# Recognition of a DUF2203 protein by a helical minibinder

A tryptophan, with a phenylalanine beside it, marked the binding site on the DUF2203 domain-containing protein of an Actinomycetes bacterium. An 80-residue minibinder was varied against this surface. Every complex was a computer model, and every outcome was predicted from such models rather than measured.

Target sequence: MTDERLFTIAEANAELDELRGRLPRLREARQRLIDTSERITSAVEVDGGGVEGSDWFRAQESLKAELLWLADRGILLRDPETGLIDFPAERDGMRVFLCWQLGEDEVAWYHDEQTGFSGRKPV

Starting binder: MNELLLLVIIGDIMKDYFKEKEKNPEKAKEEMEKKFKDQFKYLDEEETEEYEEDLEEILKTVPPQFKVAVKMAIEVLKEQ

A model of the two together, with the target as the first chain:
Amino acid sequence: MTDERLFTIAEANAELDELRGRLPRLREARQRLIDTSERITSAVEVDGGGVEGSDWFRAQESLKAELLWLADRGILLRDPETGLIDFPAERDGMRVFLCWQLGEDEVAWYHDEQTGFSGRKPV
Amino acid sequence: MNELLLLVIIGDIMKDYFKEKEKNPEKAKEEMEKKFKDQFKYLDEEETEEYEEDLEEILKTVPPQFKVAVKMAIEVLKEQ
Repeated sequence: MTDERLFTIAEANAELDELRGRLPRLREARQRLIDTSERITSAVEVDGGGVEGSDWFRAQESLKAELLWLADRGILLRDPETGLIDFPAERDGMRVFLCWQLGEDEVAWYHDEQTGFSGRKPV
Repeated sequence: MNELLLLVIIGDIMKDYFKEKEKNPEKAKEEMEKKFKDQFKYLDEEETEEYEEDLEEILKTVPPQFKVAVKMAIEVLKEQ
């Protein structure tokens, strides 16, 4: 049983303002997790009760929240560094992906499952 | 993305581990291992190799107190 959401171009474009806010937060959270304690942050303190609200766990919670938001809306994150997004869609009875990258104005491209990003075409 | 998913998995399992380790460190370690095994049990060979590679990179960047969990996750994958 699958309930994959299919987007129209208009529906995908309606998500972009929210994505412009969320994708930088996701990238920042990812970067904080990757950065070592020796670069910016001392090792997170663990008191006698175990691990508590450390900067690492706060970043992990932020990353999780953003990934869940994308999943709940059926939006696919393909590359967190560039902010590459796919929206599942249908064109002429075939499954395609409308694609958009952070920094682009509006959804202007699509590709099918076989050709992927490298074979994308104008909408 | 395997990396992002693995960071979420590691974080969730570490939270549970640290809550329990003060009370019963041996049980906490056993439960952590079980949770990684449950997370990884349906991976095929290609996915397992990709997760191992991503975990090795994550191991380089996590705080020292988290390295035990990341090393355990890697060992669980190698035993599959």

The binder's first helix laid L4, L7 and V8 against a leucine-rich patch around target L63, while D12 and K15 met target Q60, E61 and K64. Binder M14, F18, P63 and F66 covered the target's aromatic pair, W56 and F57. Each candidate was made from the working design, the best so far, and compared with it.

## The first helix and its neighbours

For predicted binding, E3D with K15T was harmful. The shorter acid kept its salt bridge to target R30, but threonine lost the lysine's hydrogen bond to target Q60 and salt bridge to E61, and only grazed F57. Lost reach at position 15 seemed the likelier cause.

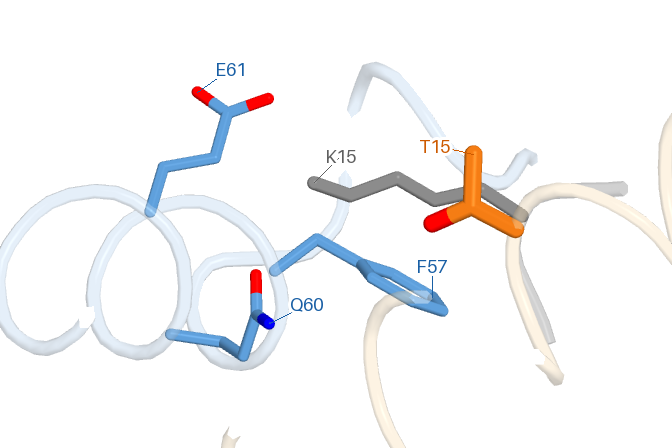
K15T beside target F57, Q60 and E61, with the old side chain gray, the new one orange and target residues blue. In every panel, a dashed line is a polar contact in that particular model; only those that persist from model to model count as bonds in the text.

The L7D and F66L candidate underperformed the working design in modelled binding. L66, in the fourth helix, still met both target aromatics, but D7 lost target L63, and binder E3 lost its salt bridge. A carboxylate probably suited the leucine patch poorly.

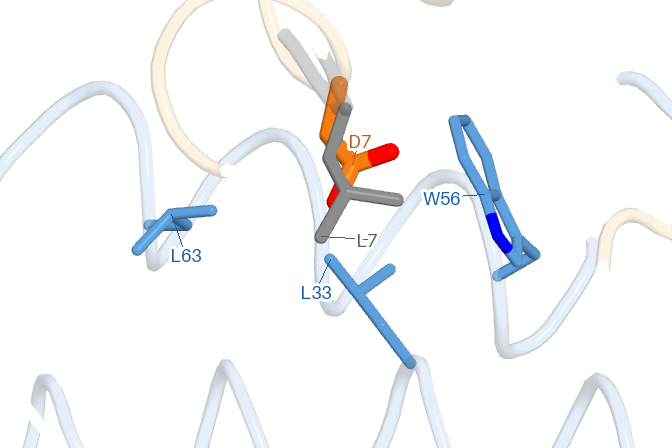
L7D beside target L33, W56 and L63.

Relative to the working design, M1Q with M14R sharply lowered predicted affinity. Q1 let go of target P80, R14 scarcely reached target F57, and binder K15 lost its hydrogen bond to Q60. Both substitutions gave up nonpolar packing, so neither could be singled out.

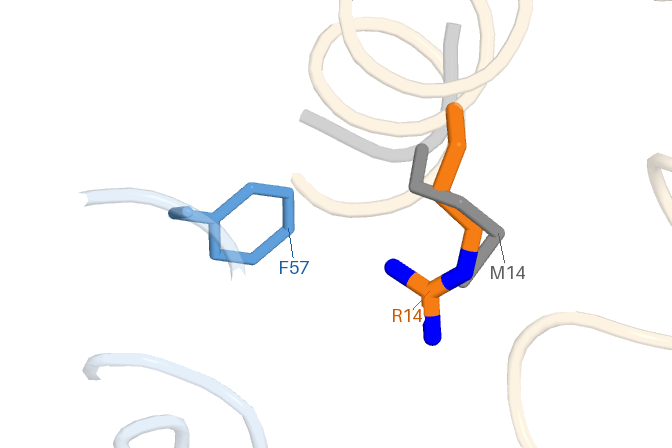
M14R beside target F57.

K15R with T61N strengthened computed binding, and both were carried forward. Arginine preserved the lysine's contacts with target F57, Q60 and E61, while N61, in the third helix, settled against target I34 where threonine had lacked a steady partner. Either that added packing or arginine's broader hydrogen-bonding group may have helped.

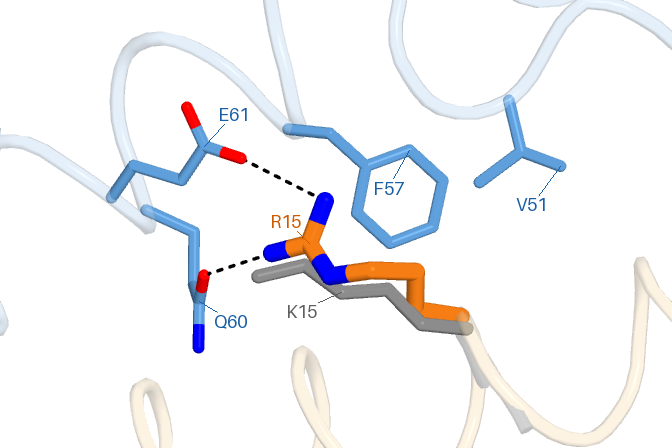
K15R beside target V51, F57, Q60 and E61.

## Around the aromatic pair

Predicted affinity improved with M14A and F66I, which both entered the working design. Alanine still lay against target F57, and isoleucine kept W56 and F57 while giving up V44. Binder K19 gained contact with target E52, and R15 stopped packing against target E61. Smaller side chains may have let the helices seat differently, although the contacts gave no clear explanation.

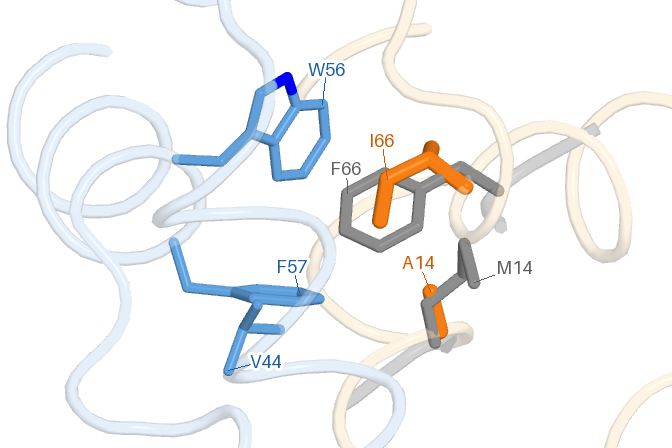
F66I and M14A beside target V44, W56 and F57.

M1N with F18L was probably indistinguishable from the working design in modelled binding, and was not kept. Neither residue at position 1 held the target steadily in these models. L18 retained target V51 and added F57 without evident benefit.

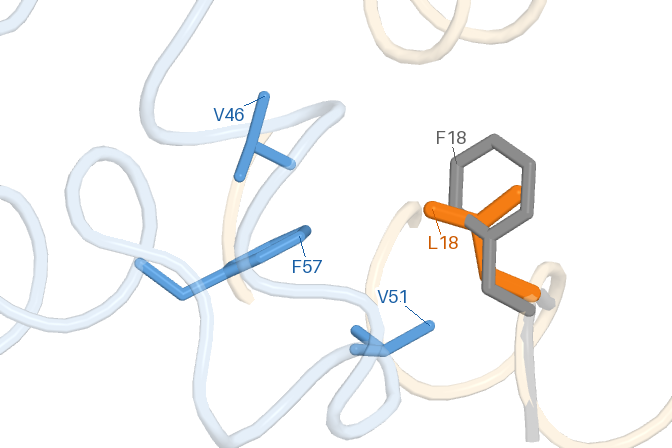
F18L beside target V46, V51 and F57.

## The leucine patch and the middle of the site

L4E with G11D was very harmful to predicted binding, and no reliable arrangement of the complex emerged. Binder L4 had nestled among target R30, L63, L67 and P80, while G11 had skimmed W56, F57 and Q60. Burying a charge or crowding the glycine's close approach could each have been responsible.

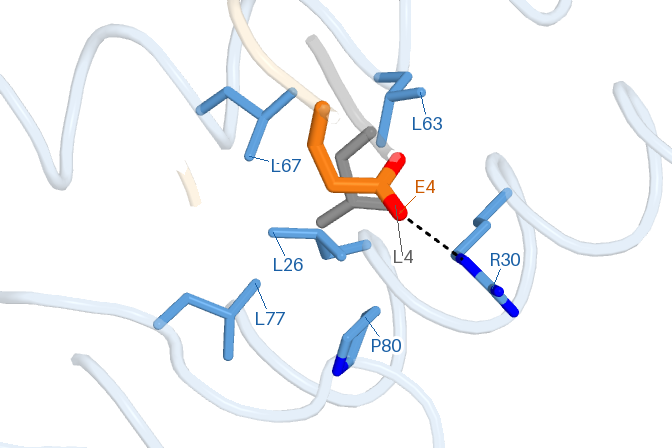
L4E beside target R30, L63, L67 and P80.

In computed binding, the L4Y and I66V candidate fell short of the working design. Tyrosine reached target L26 and hydrogen-bonded to E81 but lost L67, while V66 kept both aromatics. The binder shifted, gaining some contacts and losing others, including V8 against target L63. The larger ring may have displaced the helix.

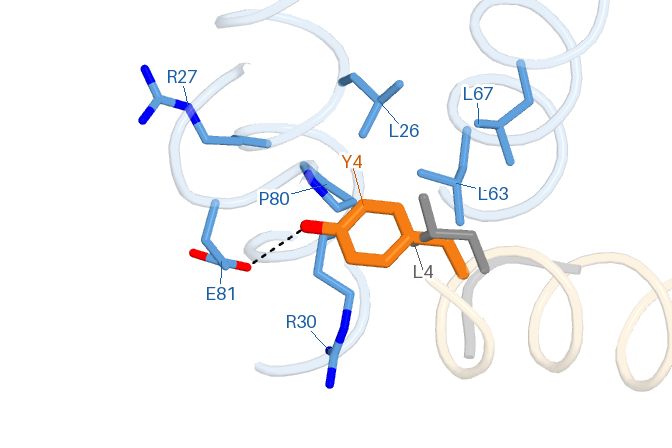
L4Y beside target L26, R30, L63, L67, P80 and E81.

A14F with K60L left expected affinity at the working design's level, and was not adopted. Phenylalanine met target F57 as alanine had, and binder position 60 still only brushed target T36. Elsewhere, binder P63 gained target E38, but F18, K19 and I66 each lost a contact. Extra bulk brought no apparent net gain.

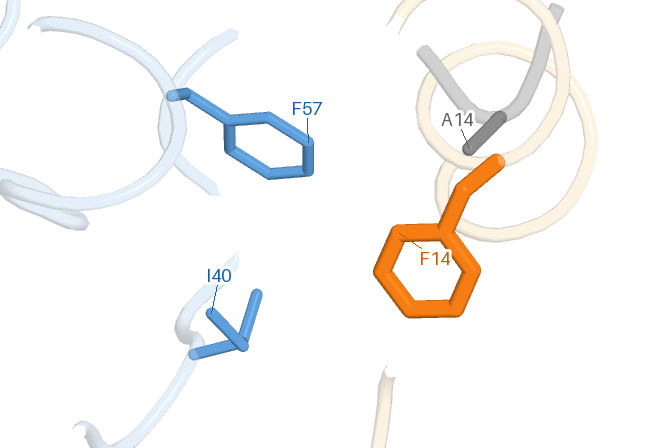
A14F beside target I40 and F57.

## The connecting loop and the first helix

V8A with V62Q weakened modelled binding. Alanine kept the backbone hydrogen bond to target Q60 but no longer reached L63. In the loop, Q62 formed hydrogen bonds to target W56 and the L33 backbone, while binder F18, K19 and N61 lost packing. The new polar bonds apparently failed to repay those losses.

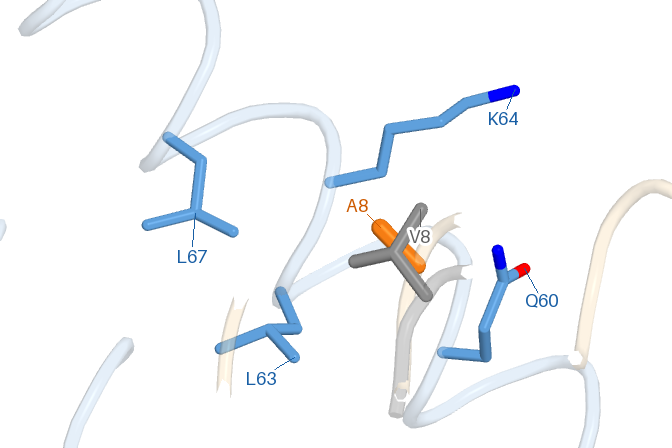
V8A beside target Q60, L63, K64 and L67.

Predicted affinity was severely compromised by D12M with P63G. Methionine stayed against target K64 but could not replace the aspartate's salt bridge to it or the hydrogen bond to Q60. Glycine gave up the proline's contact with target W56 and probably loosened the loop as well.

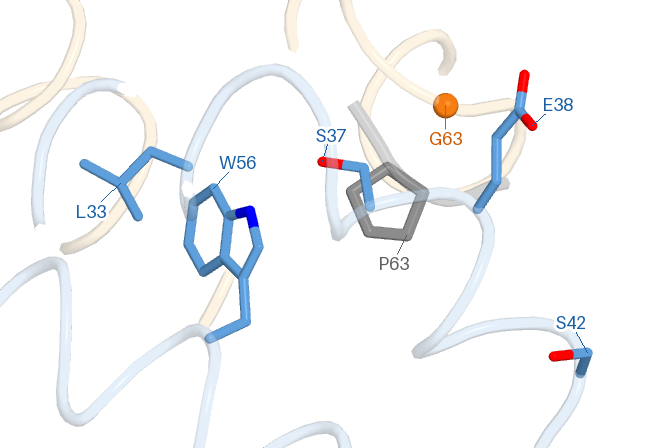
P63G beside target S37, E38 and W56.

L4W with N61V was expected to bind far more loosely than the working design. Tryptophan spread onto target L26, R27 and E81 but, like tyrosine, lost L67. V61 kept target I34 and exchanged T36 for a backbone hydrogen bond to S37. The two aromatic candidates suggested that fit mattered more than size at position 4, though neither isolated it.

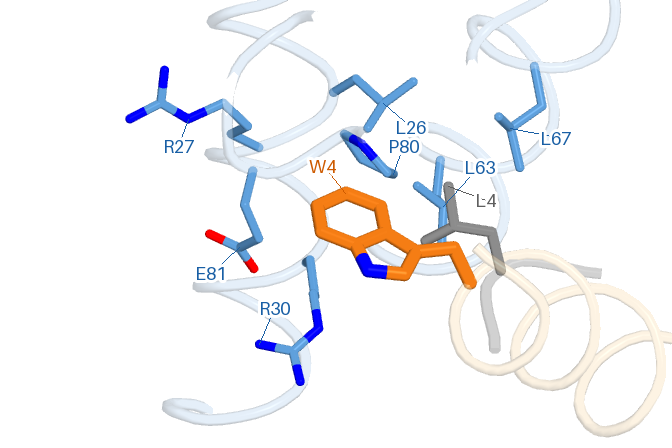
L4W beside target L26, R27, L63, L67 and E81.

## The central glutamine and the aromatic rim

For computed binding, G11I with R15M was highly detrimental, leaving no dependable placement of the binder. Isoleucine put a branched side chain where glycine had lain close to target W56, F57 and Q60, plausibly causing a clash. Methionine also lacked the charged group with which arginine had engaged target Q60 and E61.

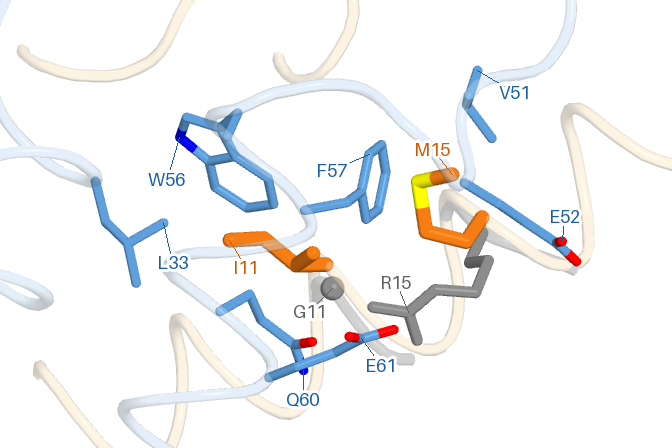
R15M and G11I laid onto the earlier design's pose, beside target E52, W56, F57, Q60 and E61.

The Q65N and I66V candidate paralleled the working design in predicted binding and was set aside. Binder Q65 had no steady partner, and asparagine merely brushed target V46, D47 and F57. Valine again kept both aromatics, and its tolerance here pointed to L4Y as the liability in the earlier pairing.

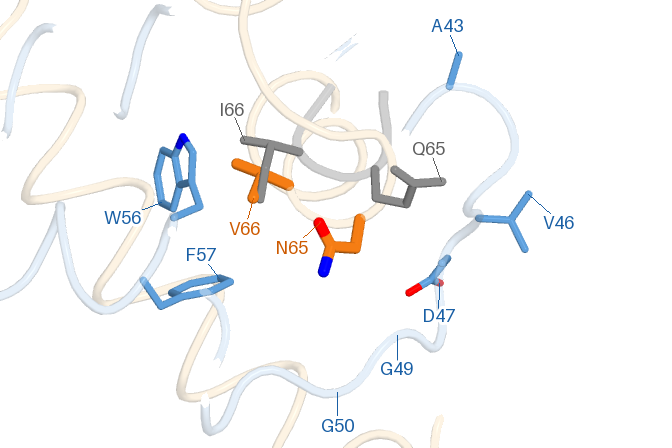
Q65N and I66V beside target V46, D47, W56 and F57.

Against the working design, G11S with Q65I greatly lowered expected affinity, and the binder could not be placed with confidence. Position 65 had just tolerated a change, whereas every candidate replacing G11 had lost its defined pose. Even serine may therefore have been too large, although an effect of I65 could not be excluded.

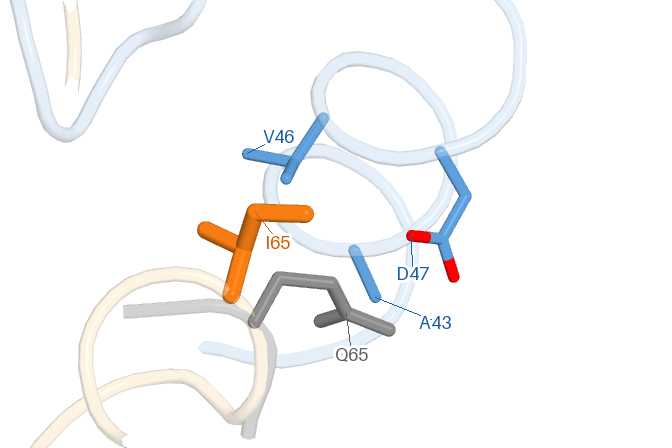
Q65I laid onto the earlier design's pose, beside target A43, V46 and D47.

L7A with D12E greatly weakened modelled binding. Glutamate preserved the bonds to target Q60 and K64, but alanine hardly reached L33 and L63. The binder shifted, and its K19 lost target E52. An underfilled hydrophobic patch was a likely cause, though the longer acid might also have moved the helix.

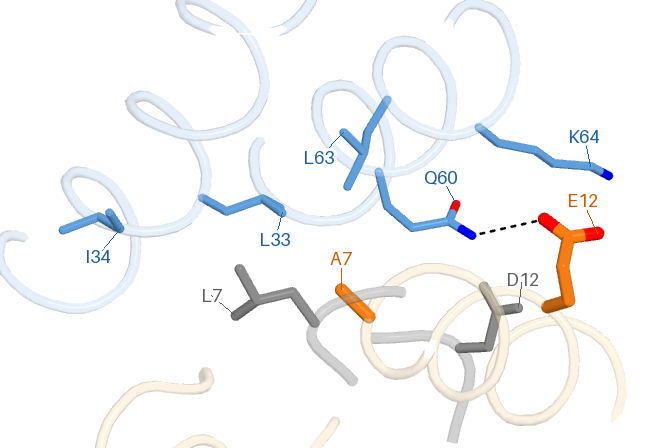
L7A and D12E beside target L33, Q60, L63 and K64.

Computed affinity was badly compromised by R15Y with P63Y, and no trustworthy pose remained. R15 had spanned target E52, F57, Q60 and E61, and P63 had rested on W56. Loss of the salt bridge and crowding by either ring were plausible explanations.

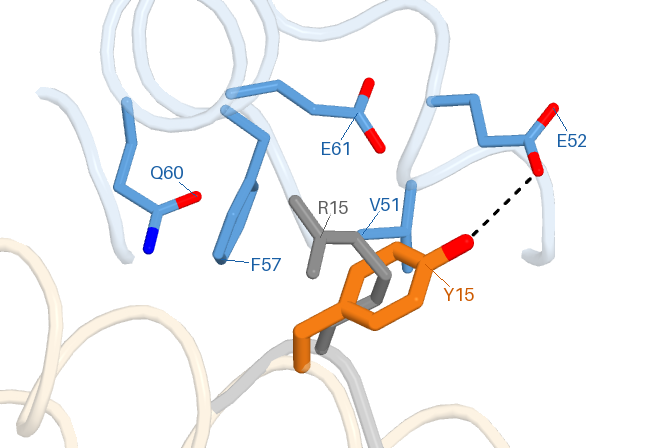
R15Y beside target E52, F57, Q60 and E61.

## The assembled interface

The best design overall carried K15R, T61N, M14A and F66I, and was predicted to bind far better than the starting binder, with a confidently modelled interface.

Final binder: MNELLLLVIIGDIARDYFKEKEKNPEKAKEEMEKKFKDQFKYLDEEETEEYEEDLEEILKNVPPQIKVAVKMAIEVLKEQ

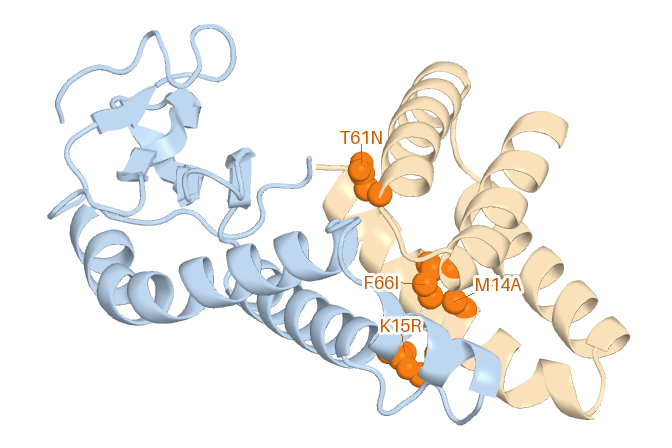
The final complex, with the target pale blue, the binder pale orange and side chains that differ from the start as orange spheres.

The predictions favored aliphatic side chains of moderate size against the target's leucine patch: leucine at binder positions 4 and 7, and valine at 8. They favored glycine at 11, followed by aspartate at 12 for target Q60 and K64, and a long cation at 15 for Q60 and E61. Around the aromatic pair, the preferred combination was alanine at 14, proline at 63 and isoleucine or valine at 66, with asparagine at 61 reaching target I34. Binder positions 18, 60 and 65 appeared more permissive.

Because substitutions came in pairs, these individual preferences remained inferences. The predictions disfavored acids in the leucine patch, aromatic rings at 4, truncation at 7 or 8, added bulk at 11, arginine at 14, loss of charge at 12 or 15, and replacement of the loop proline.